# Side-chain replacements in a nanobody against a cytidyltransferase-like domain

The target was a cytidyltransferase-like domain-containing protein from Onchocercidae, and the binder was a nanobody (VHH).

Target sequence: MDDIALLVIGPKFMQDIGILLASISKTITNKLYVRVAAELDLFEVLSQVYMEGSRVCDTLDIRIIIDDSRERTFKTIISEDKTIECNRTIEKSYDAVVLGGTFDRLHNGHKLLLSRAVMAASERIICGITCGDMIKSKISNDLAELQSIRREDFFSPHVNFALASLN

Starting nanobody: QVQLVETGGGLVQPGGSLKLSCAASGSISSLDAMGWYRQAPGKQRELVATMLRSGLILSEDSVKGRFTISRDNAKNTVYLQMNSLKPEDTAVYYCNANLLSNKSQDYWGQGTQVTVSS

Folding the sequences together gives this model.
């Protein structure tokens, strides 16, 4: 058993996100992938799920799928309705989005920030590091970690991460 | 404290039906969820179906359309009607009640065996 599951969120599940996640976390201990019904506001779902996840099941690795069309198979699928449509078009306002922070260990705050950046940017996400100069190896390592996380879970394969010094 | 007692398990042929019951006793405050989990030999426990306080039902897709969860509030009892049973439904079925506040607090029954065999 691969204690990984897919949760499909429709309008009904939005009412009870906290107890929903707590119930799932009793048996799913590794990763919970989440797809969101096309009719729902993706920003609202991202915010509620990641916030409630931190509150009620902070050890569960929750990953909300944004625009990854890759086919995946799950042995455990939890949905309010087997017929929910999740495919959506995301209107991206910018070629690139700039944000700051340290991304060496992904937590729900990072996932929310990165997810919102992916929704806004068609080509690049530029992650600014607040220290002045960076050692070349740290830049390469941070980029590799971001791209590895990105390829696994929740971004368009066309969006690239880049690091930049902000100052 | 909440004590949970499951009944209704047994042996049934493929395609058959069973109805499980879980009666809650003891001190009860507002519970946020009551439902059913199952564990087959050599496998991890998995969700079957749970009913949230709002009446919303959370269930695994593999049992949708075949299993129906219901509640009798007067008897503090939750039921699982299992139809079109398959050999892969063979497991120990556990009742669970959950109270969610700042921390999740779980109450578990002892389990009832369901065996689906030709």
């Amino acid at each position: 058993m691969d204690d990984i599951a897919l949760l499909v969120i429709g309008p009904k599940f939005m009412q009870d996100i906290g107890i929903l996640l707590a119930s799932i976390s009793k048996t799913i201990t590794n990763k919970l992938y989440v797809r969101v019904a096309a009719e729902l506001d993706l920003f609202e779902v991202l915010s509620q799920v990641y916030m409630e996840g931190s509150r009620v099941c902070d050890t569960l690795d929750i990953r909300i799928i944004i625009d990854d069309s890759r086919e995946r198979t799950f042995k455990t699928i939890i949905s309010e309705d087997k017929t929910i449509e999740c495919n959506r078009t995301i209107e991206k306002s910018y070629d690139a989005v700039v944000l700051g922070g340290t991304f060496d260990r992904l937590h729900n705050g990072h996932k929310l920030l990165l997810s919102r950046a992916v929704m806004a940017a068609s080509e690049r996400i530029i992650c600014g590091i607040t220290c002045g100069d960076m050692i070349k190896s740290k830049i390469s390592n941070d980029l590799a970690e971001l791209q590895s996380i990105r390829r696994e879970d929740f971004f368009s394969p066309h969006v690239n991460f880049a690091l930049a010094s902000l100052n | 404290q909440v004590q949970l007692v499951e009944t209704g398990g047994g042996l049934v042929q493929p395609g058959g039906s069973l109805k499980l019951s879980c009666a809650a006793s003891g001190s009860i405050s507002s519970l946020d969820a009551m439902g059913w989990y199952r564990q087959a030999p050599g496998k991890q426990r998995e969700l079957v179906a749970t009913m949230l306080r709002s009446g919303l039902i959370l269930s695994e897709d593999s049992v949708k359309g075949r299993f129906t969860i219901s509640r009798d509030n007067a008897k503090n009892t939750v039921y699982l009607q299992m139809n079109s049973l398959k050999p892969e439904d063979t497991a120990v079925y556990y009742c669970n009640a959950n109270l969610l506040s700042n921390k999740s607090q779980d109450y578990w029954g002892q389990g009832t065996q369901v065996t689906v065999s030709s």

Residues are numbered sequentially along each chain, without an antibody numbering scheme. Every structure and binding outcome here comes from computation, with no measurement behind it.

The site centered on a helical face of the target bearing I19, L20, S23, K26 and T27. Around it lay target K12, F13 and D16, a patch at R55 and V56, and a strand from T76 to S79. The nanobody met the helical face with all three CDR loops and part of its framework, and reached the strand through framework residues. Each design was compared with the parent sequence, meaning the best one up to that point.

## S54D + L56P + L58F

With S54D + L56P + L58F, all in CDR2, predicted binding was greatly reduced. In the parent, binder S54 hydrogen-bonded to target D16, L56 lay against target K12 and F13, and L58 against target F13 and L20. The variant had no reliable bound structure. Aspartate could repel D16, proline restricts the backbone and phenylalanine needs extra room, but these effects could not be separated.

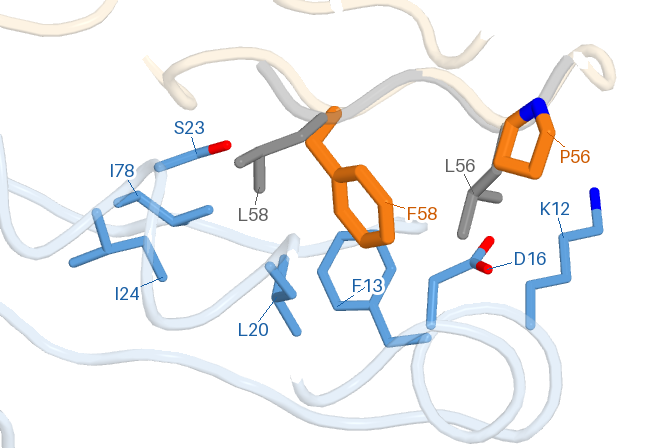
L56P and L58F, overlaid on the parent's pose near target K12, F13 and L20, with old side chains gray, new ones orange and target residues blue. Here and below, any dashes link polar atoms that lie close in one sampled model; the text follows the consensus of the predictions, so the two can differ.

## D32M + L52R + L58S

D32M + L52R + L58S was predicted to bind far worse. Binder D32 in CDR1 had rested against target I19, while in CDR2, L52 met target D16 and I19, and L58 met target F13 and L20. No convincing complex emerged. Putting charged and polar groups in place of leucines may have spoiled a largely hydrophobic contact, though the CDR1 replacement could also be responsible.

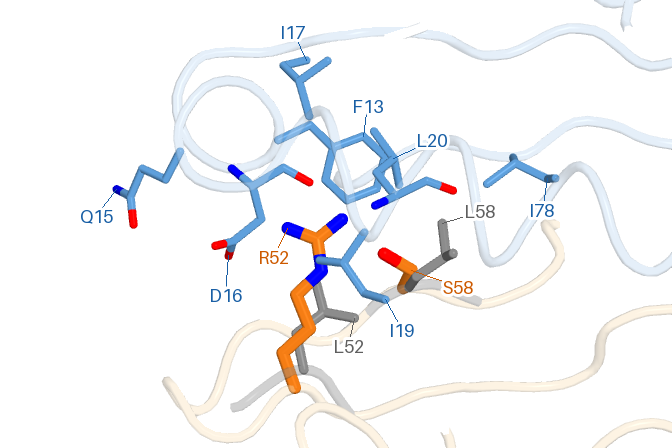
L52R and L58S, superimposed on the parent's pose near target F13, D16, I19 and L20.

## D32I

The CDR1 replacement D32I made the modelled interaction much weaker, and the nanobody could no longer be placed with confidence. Isoleucine might seem a natural partner for target I19, which the aspartate had touched, so that contact does not explain the loss. Perhaps the aspartate helps shape the loop, or a branched side chain fits poorly there.

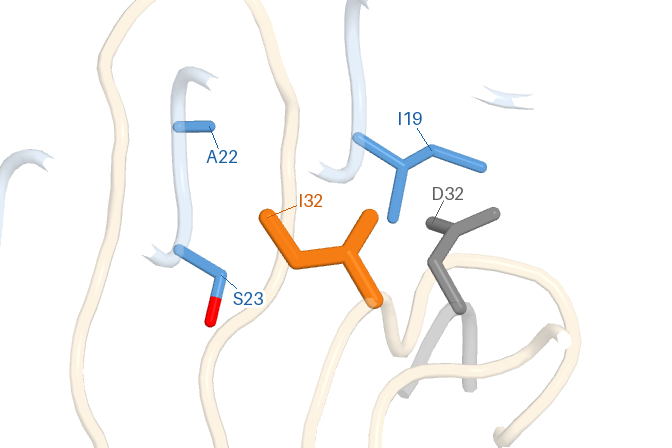
D32I beside target I19, A22 and S23.

## N96D

Predicted binding was essentially unchanged by N96D, at the base of CDR3. The asparagine had leaned on target K26, and the aspartate kept that contact while adding a salt bridge. Binder D106 already paired with this lysine, so further negative charge may have had little to offer. The parent sequence was kept.

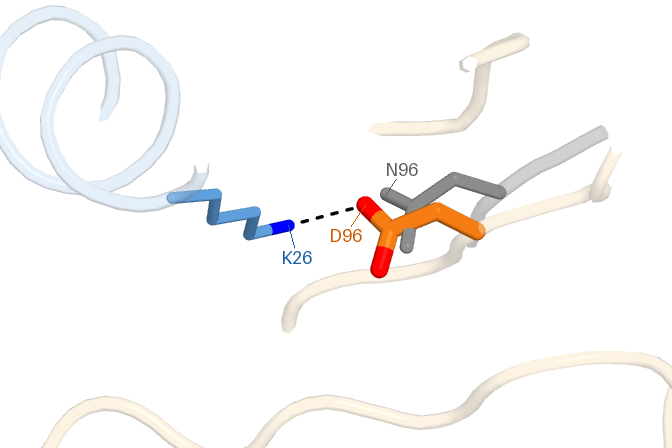
N96D next to target K26.

## L52Y + L56P + D106S

For L52Y + L56P + D106S, predicted affinity was much lower. The replacements altered the CDR2 leucines facing target K12, F13, D16 and I19, and removed the CDR3 aspartate that formed a salt bridge with target K26. The binding mode became uncertain. Proline at 56 had now appeared in two poor designs, although never alone.

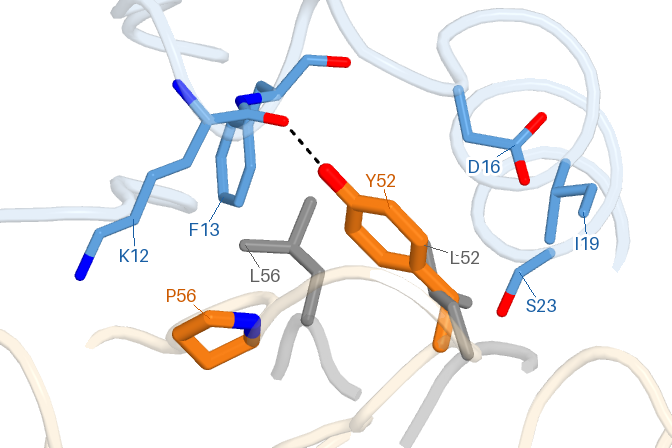
L52Y and L56P with target K12, F13, D16 and I19.

## D32V + T50K + N96T

The combination D32V + T50K + N96T was computed to be strongly unfavorable, leaving no dependable model of the complex. In the parent, binder D32 touched target I19, T50 in CDR2 grazed target S23, and N96 met target K26. Valine resembles the isoleucine already tried at 32, which makes it a suspect, but a long, charged lysine at 50 might also be hard to accommodate.

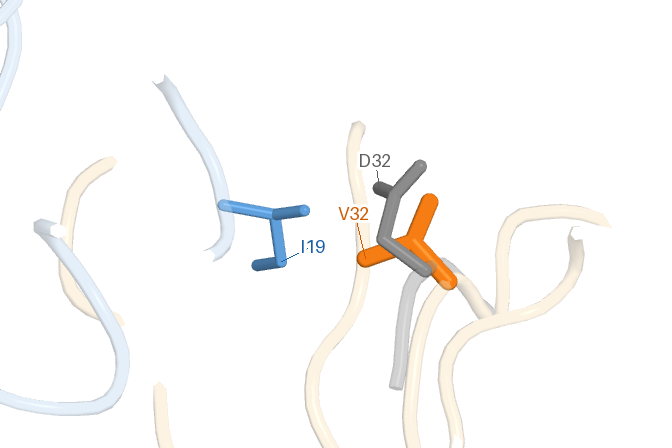
D32V near target I19, overlaid on the parent's pose.

## L100M

L100M, in CDR3, left predicted affinity about level. The leucine had nestled against target G18, I19 and V56, whereas methionine reached target A22 and V56. Binder A33 and N98 also lost touch with target I19. This patch seemed to accept either hydrophobic side chain, and the replacement was not carried forward.

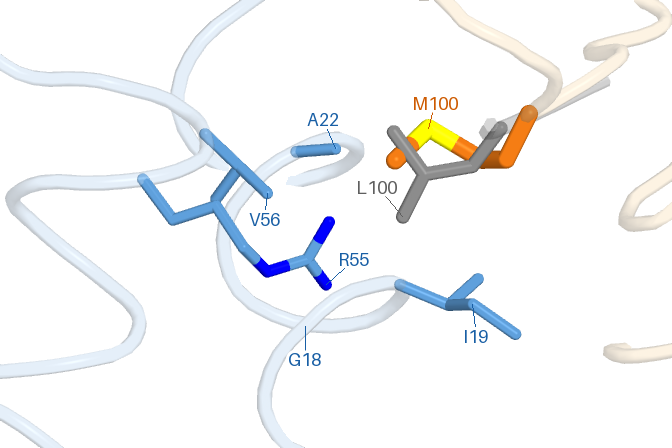
L100M among target G18, I19, A22 and V56.

## D32Y + N98P + S101T

The modelled interaction became far weaker with D32Y + N98P + S101T. Besides changing the CDR1 neighbor of target I19, this design altered CDR3, where binder N98 lay against target I19 and K26 and the backbone of S101 hydrogen-bonded to target R55. No trustworthy arrangement was found. Proline may have distorted CDR3, but losing D32 could have been enough.

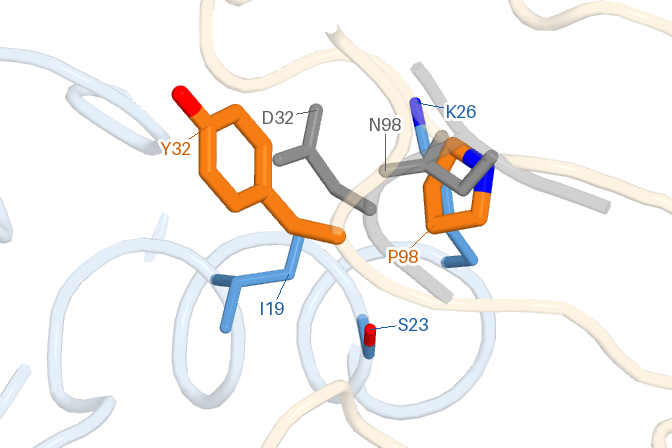
D32Y and N98P with target I19, S23 and K26.

## S54K

S54K, in CDR2, was predicted to bind about as well as the parent, which stayed in place. The serine's hydrogen bond to target D16 disappeared, and the lysine only brushed target Q15 and D16. Despite the opposite charges, no salt bridge formed. The original hydrogen bond therefore looked dispensable.

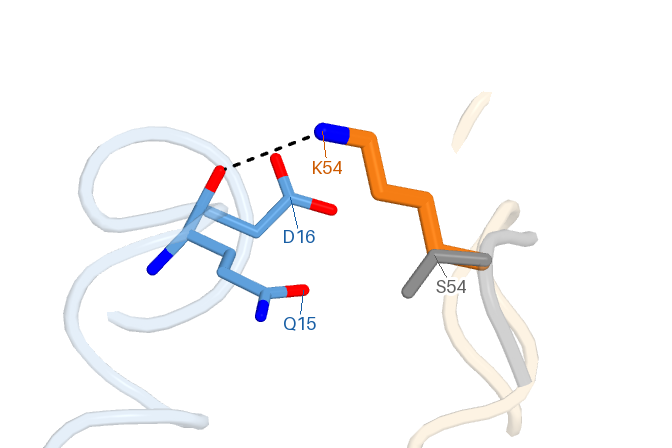
S54K near target Q15 and D16.

## N96S

Predicted binding was improved by N96S, which became the new parent sequence. Where asparagine had simply rested against target K26, serine hydrogen-bonded to it. Binder N98 and the backbone of A97 gained hydrogen bonds to the same lysine, while the salt bridge from binder D106 was lost. The smaller side chain plausibly gave K26 room to settle against CDR3.

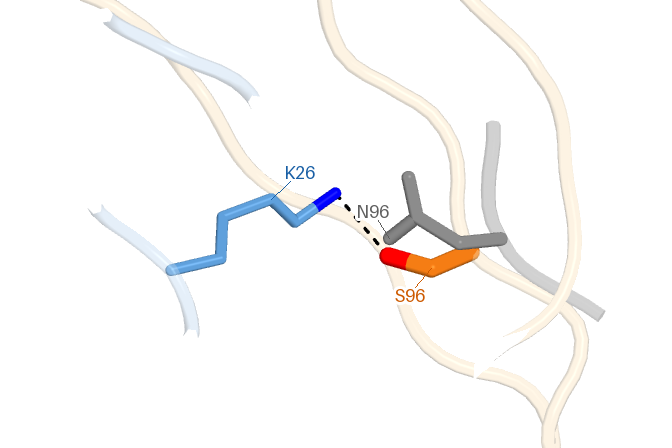
N96S beside target K26.

## D32G + T50I + D106N

D32G + T50I + D106N sharply lowered predicted affinity, and no well-defined complex remained. Binder D32 had touched target I19, T50 had skimmed target S23, and D106 still lay against target K26. With that salt bridge already absent, its loss could not be the explanation. Glycine may have loosened CDR1, though the other replacements could have contributed.

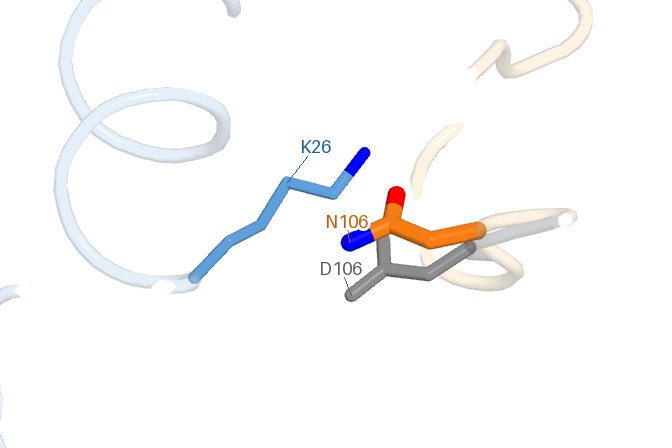
D106N and target K26, with the variant placed on the parent's pose.

## S96A

With S96A, the modelled interaction was about as strong as before, so serine was retained. Alanine made only a glancing contact with target K26 and could not form the serine's hydrogen bond. Binder N98 also lost its hydrogen bond to the lysine, while the D106 salt bridge returned. This suggests that small size mattered more at position 96 than the hydroxyl did.

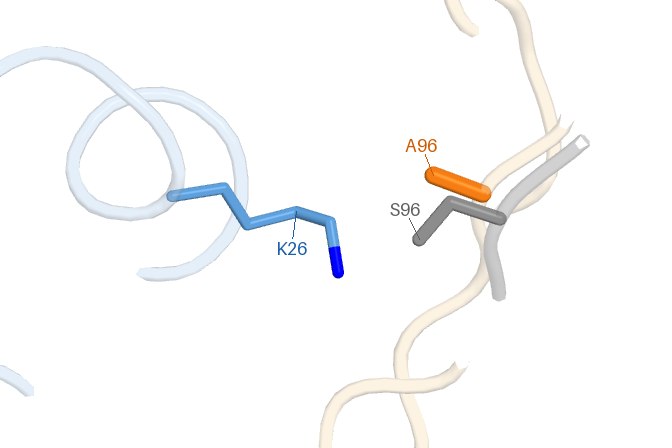
S96A next to target K26.

## L56I

The CDR2 replacement L56I was computed to be favorable and joined the parent sequence. Isoleucine preserved the leucine's contacts with target K12 and F13 and also reached target D16. The two side chains are similar in size and hydrophobicity, so branching closer to the backbone probably gave a better fit to this surface.

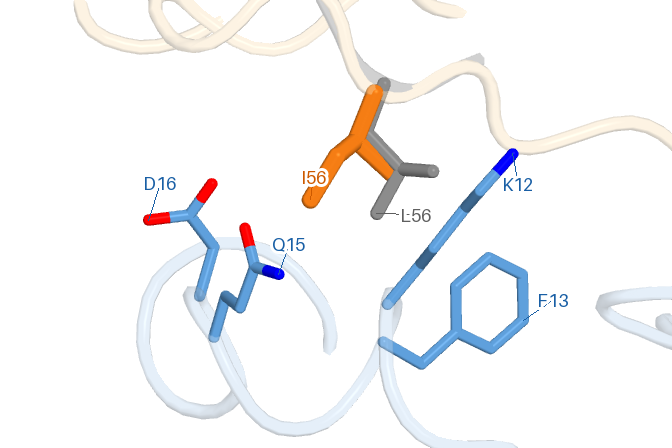
L56I with target K12, F13, Q15 and D16.

## T50M + I56L + S104V

Predicted binding was heavily reduced for T50M + I56L + S104V. Methionine pressed more fully against target S23 than threonine had, and valine in CDR3 met target A22 and V56 where serine had hardly reached A22. Leucine at 56, however, gave up target D16. Elsewhere, binder L47 parted from target I78, L58 from target I24, and E60 from target T76.

The added bulk may have shifted the nanobody, trading broader contact for local gains. The design also undid a favorable replacement, so no single change could be blamed.

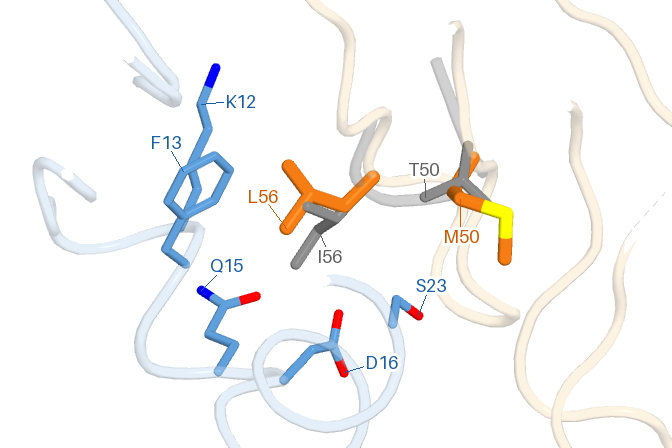
T50M and I56L with target K12, F13, D16 and S23.

## S29T + L52F + N102T

S29T + L52F + N102T gave higher predicted affinity, and all three replacements were carried forward. In CDR2, phenylalanine kept the leucine's contacts with target D16 and I19 and extended to target L20. Position 29 in CDR1 had no consistent target contact before or after, and position 102 in CDR3 lost a faint one with target R55. Binder I56 no longer touched target D16.

An aromatic ring covering more hydrophobic surface is the most visible explanation, but L52F was never tested alone.

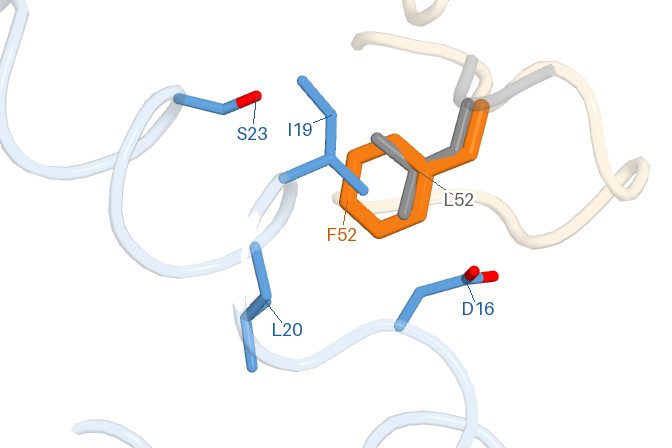
L52F against target D16, I19, L20 and S23.

## S96N

Restoring the original CDR3 residue with S96N weakened the modelled interaction, and the parent kept its serine. Asparagine touched target K26 without hydrogen-bonding to it, and the backbone bond from binder A97 was lost as well. The D106 salt bridge reappeared but evidently did not compensate, again suggesting a preference for a small residue at 96.

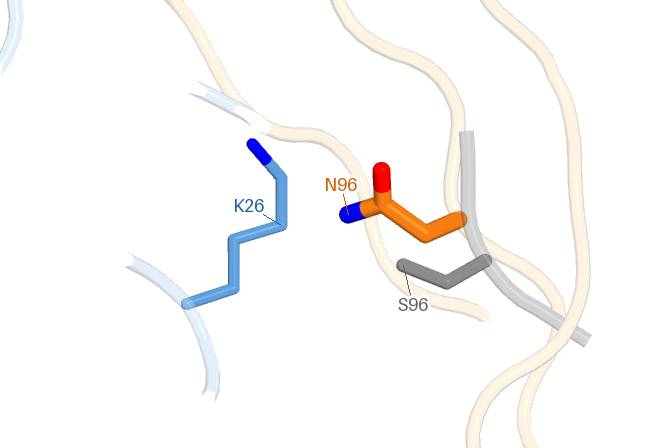
S96N beside target K26.

## The resulting nanobody

The best design carried S29T + L52F + L56I + N96S + N102T. It was predicted to bind far better than the starting nanobody, with a confidently modelled interface.

Final sequence: QVQLVETGGGLVQPGGSLKLSCAASGSITSLDAMGWYRQAPGKQRELVATMFRSGIILSEDSVKGRFTISRDNAKNTVYLQMNSLKPEDTAVYYCSANLLSTKSQDYWGQGTQVTVSS

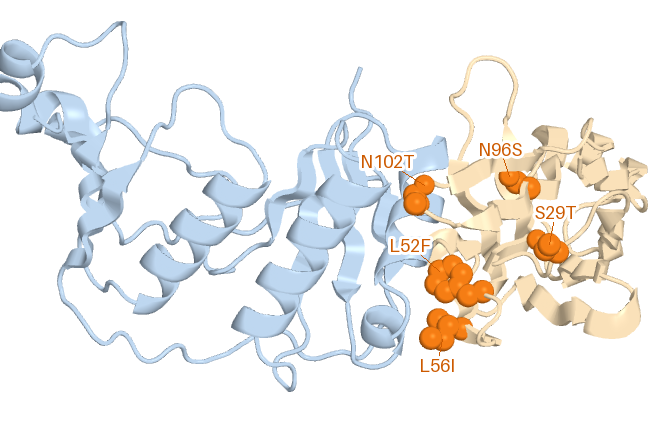
The whole final complex, with the target pale blue, the binder pale orange and side chains that differ from the start as orange spheres.

## What this target wants from a binder

The predictions favor hydrophobic CDR2 side chains over target F13, I19 and L20: isoleucine at 56, the original leucine at 58 and, less certainly, phenylalanine at 52. Around target K26, they favor serine or alanine at binder position 96. Serine came with hydrogen bonds from binder A97 and N98, whereas adding a salt bridge brought no predicted gain. Binder position 100 accepted leucine or methionine, and position 54 serine or lysine.

The framework also carried the modelled interface. Binder Y37 hydrogen-bonded to the backbone of target S23, D61 to target I77, S79 and K82, and K64 to the backbone of target S79. These residues were never varied, so keeping them is a cautious default.

Above all, the predictions argue against replacing binder D32: every design that did so fared far worse, including one with no other change. Prolines at 56 or 98 and larger residues at 50 also deserve caution, although they appeared only alongside other replacements.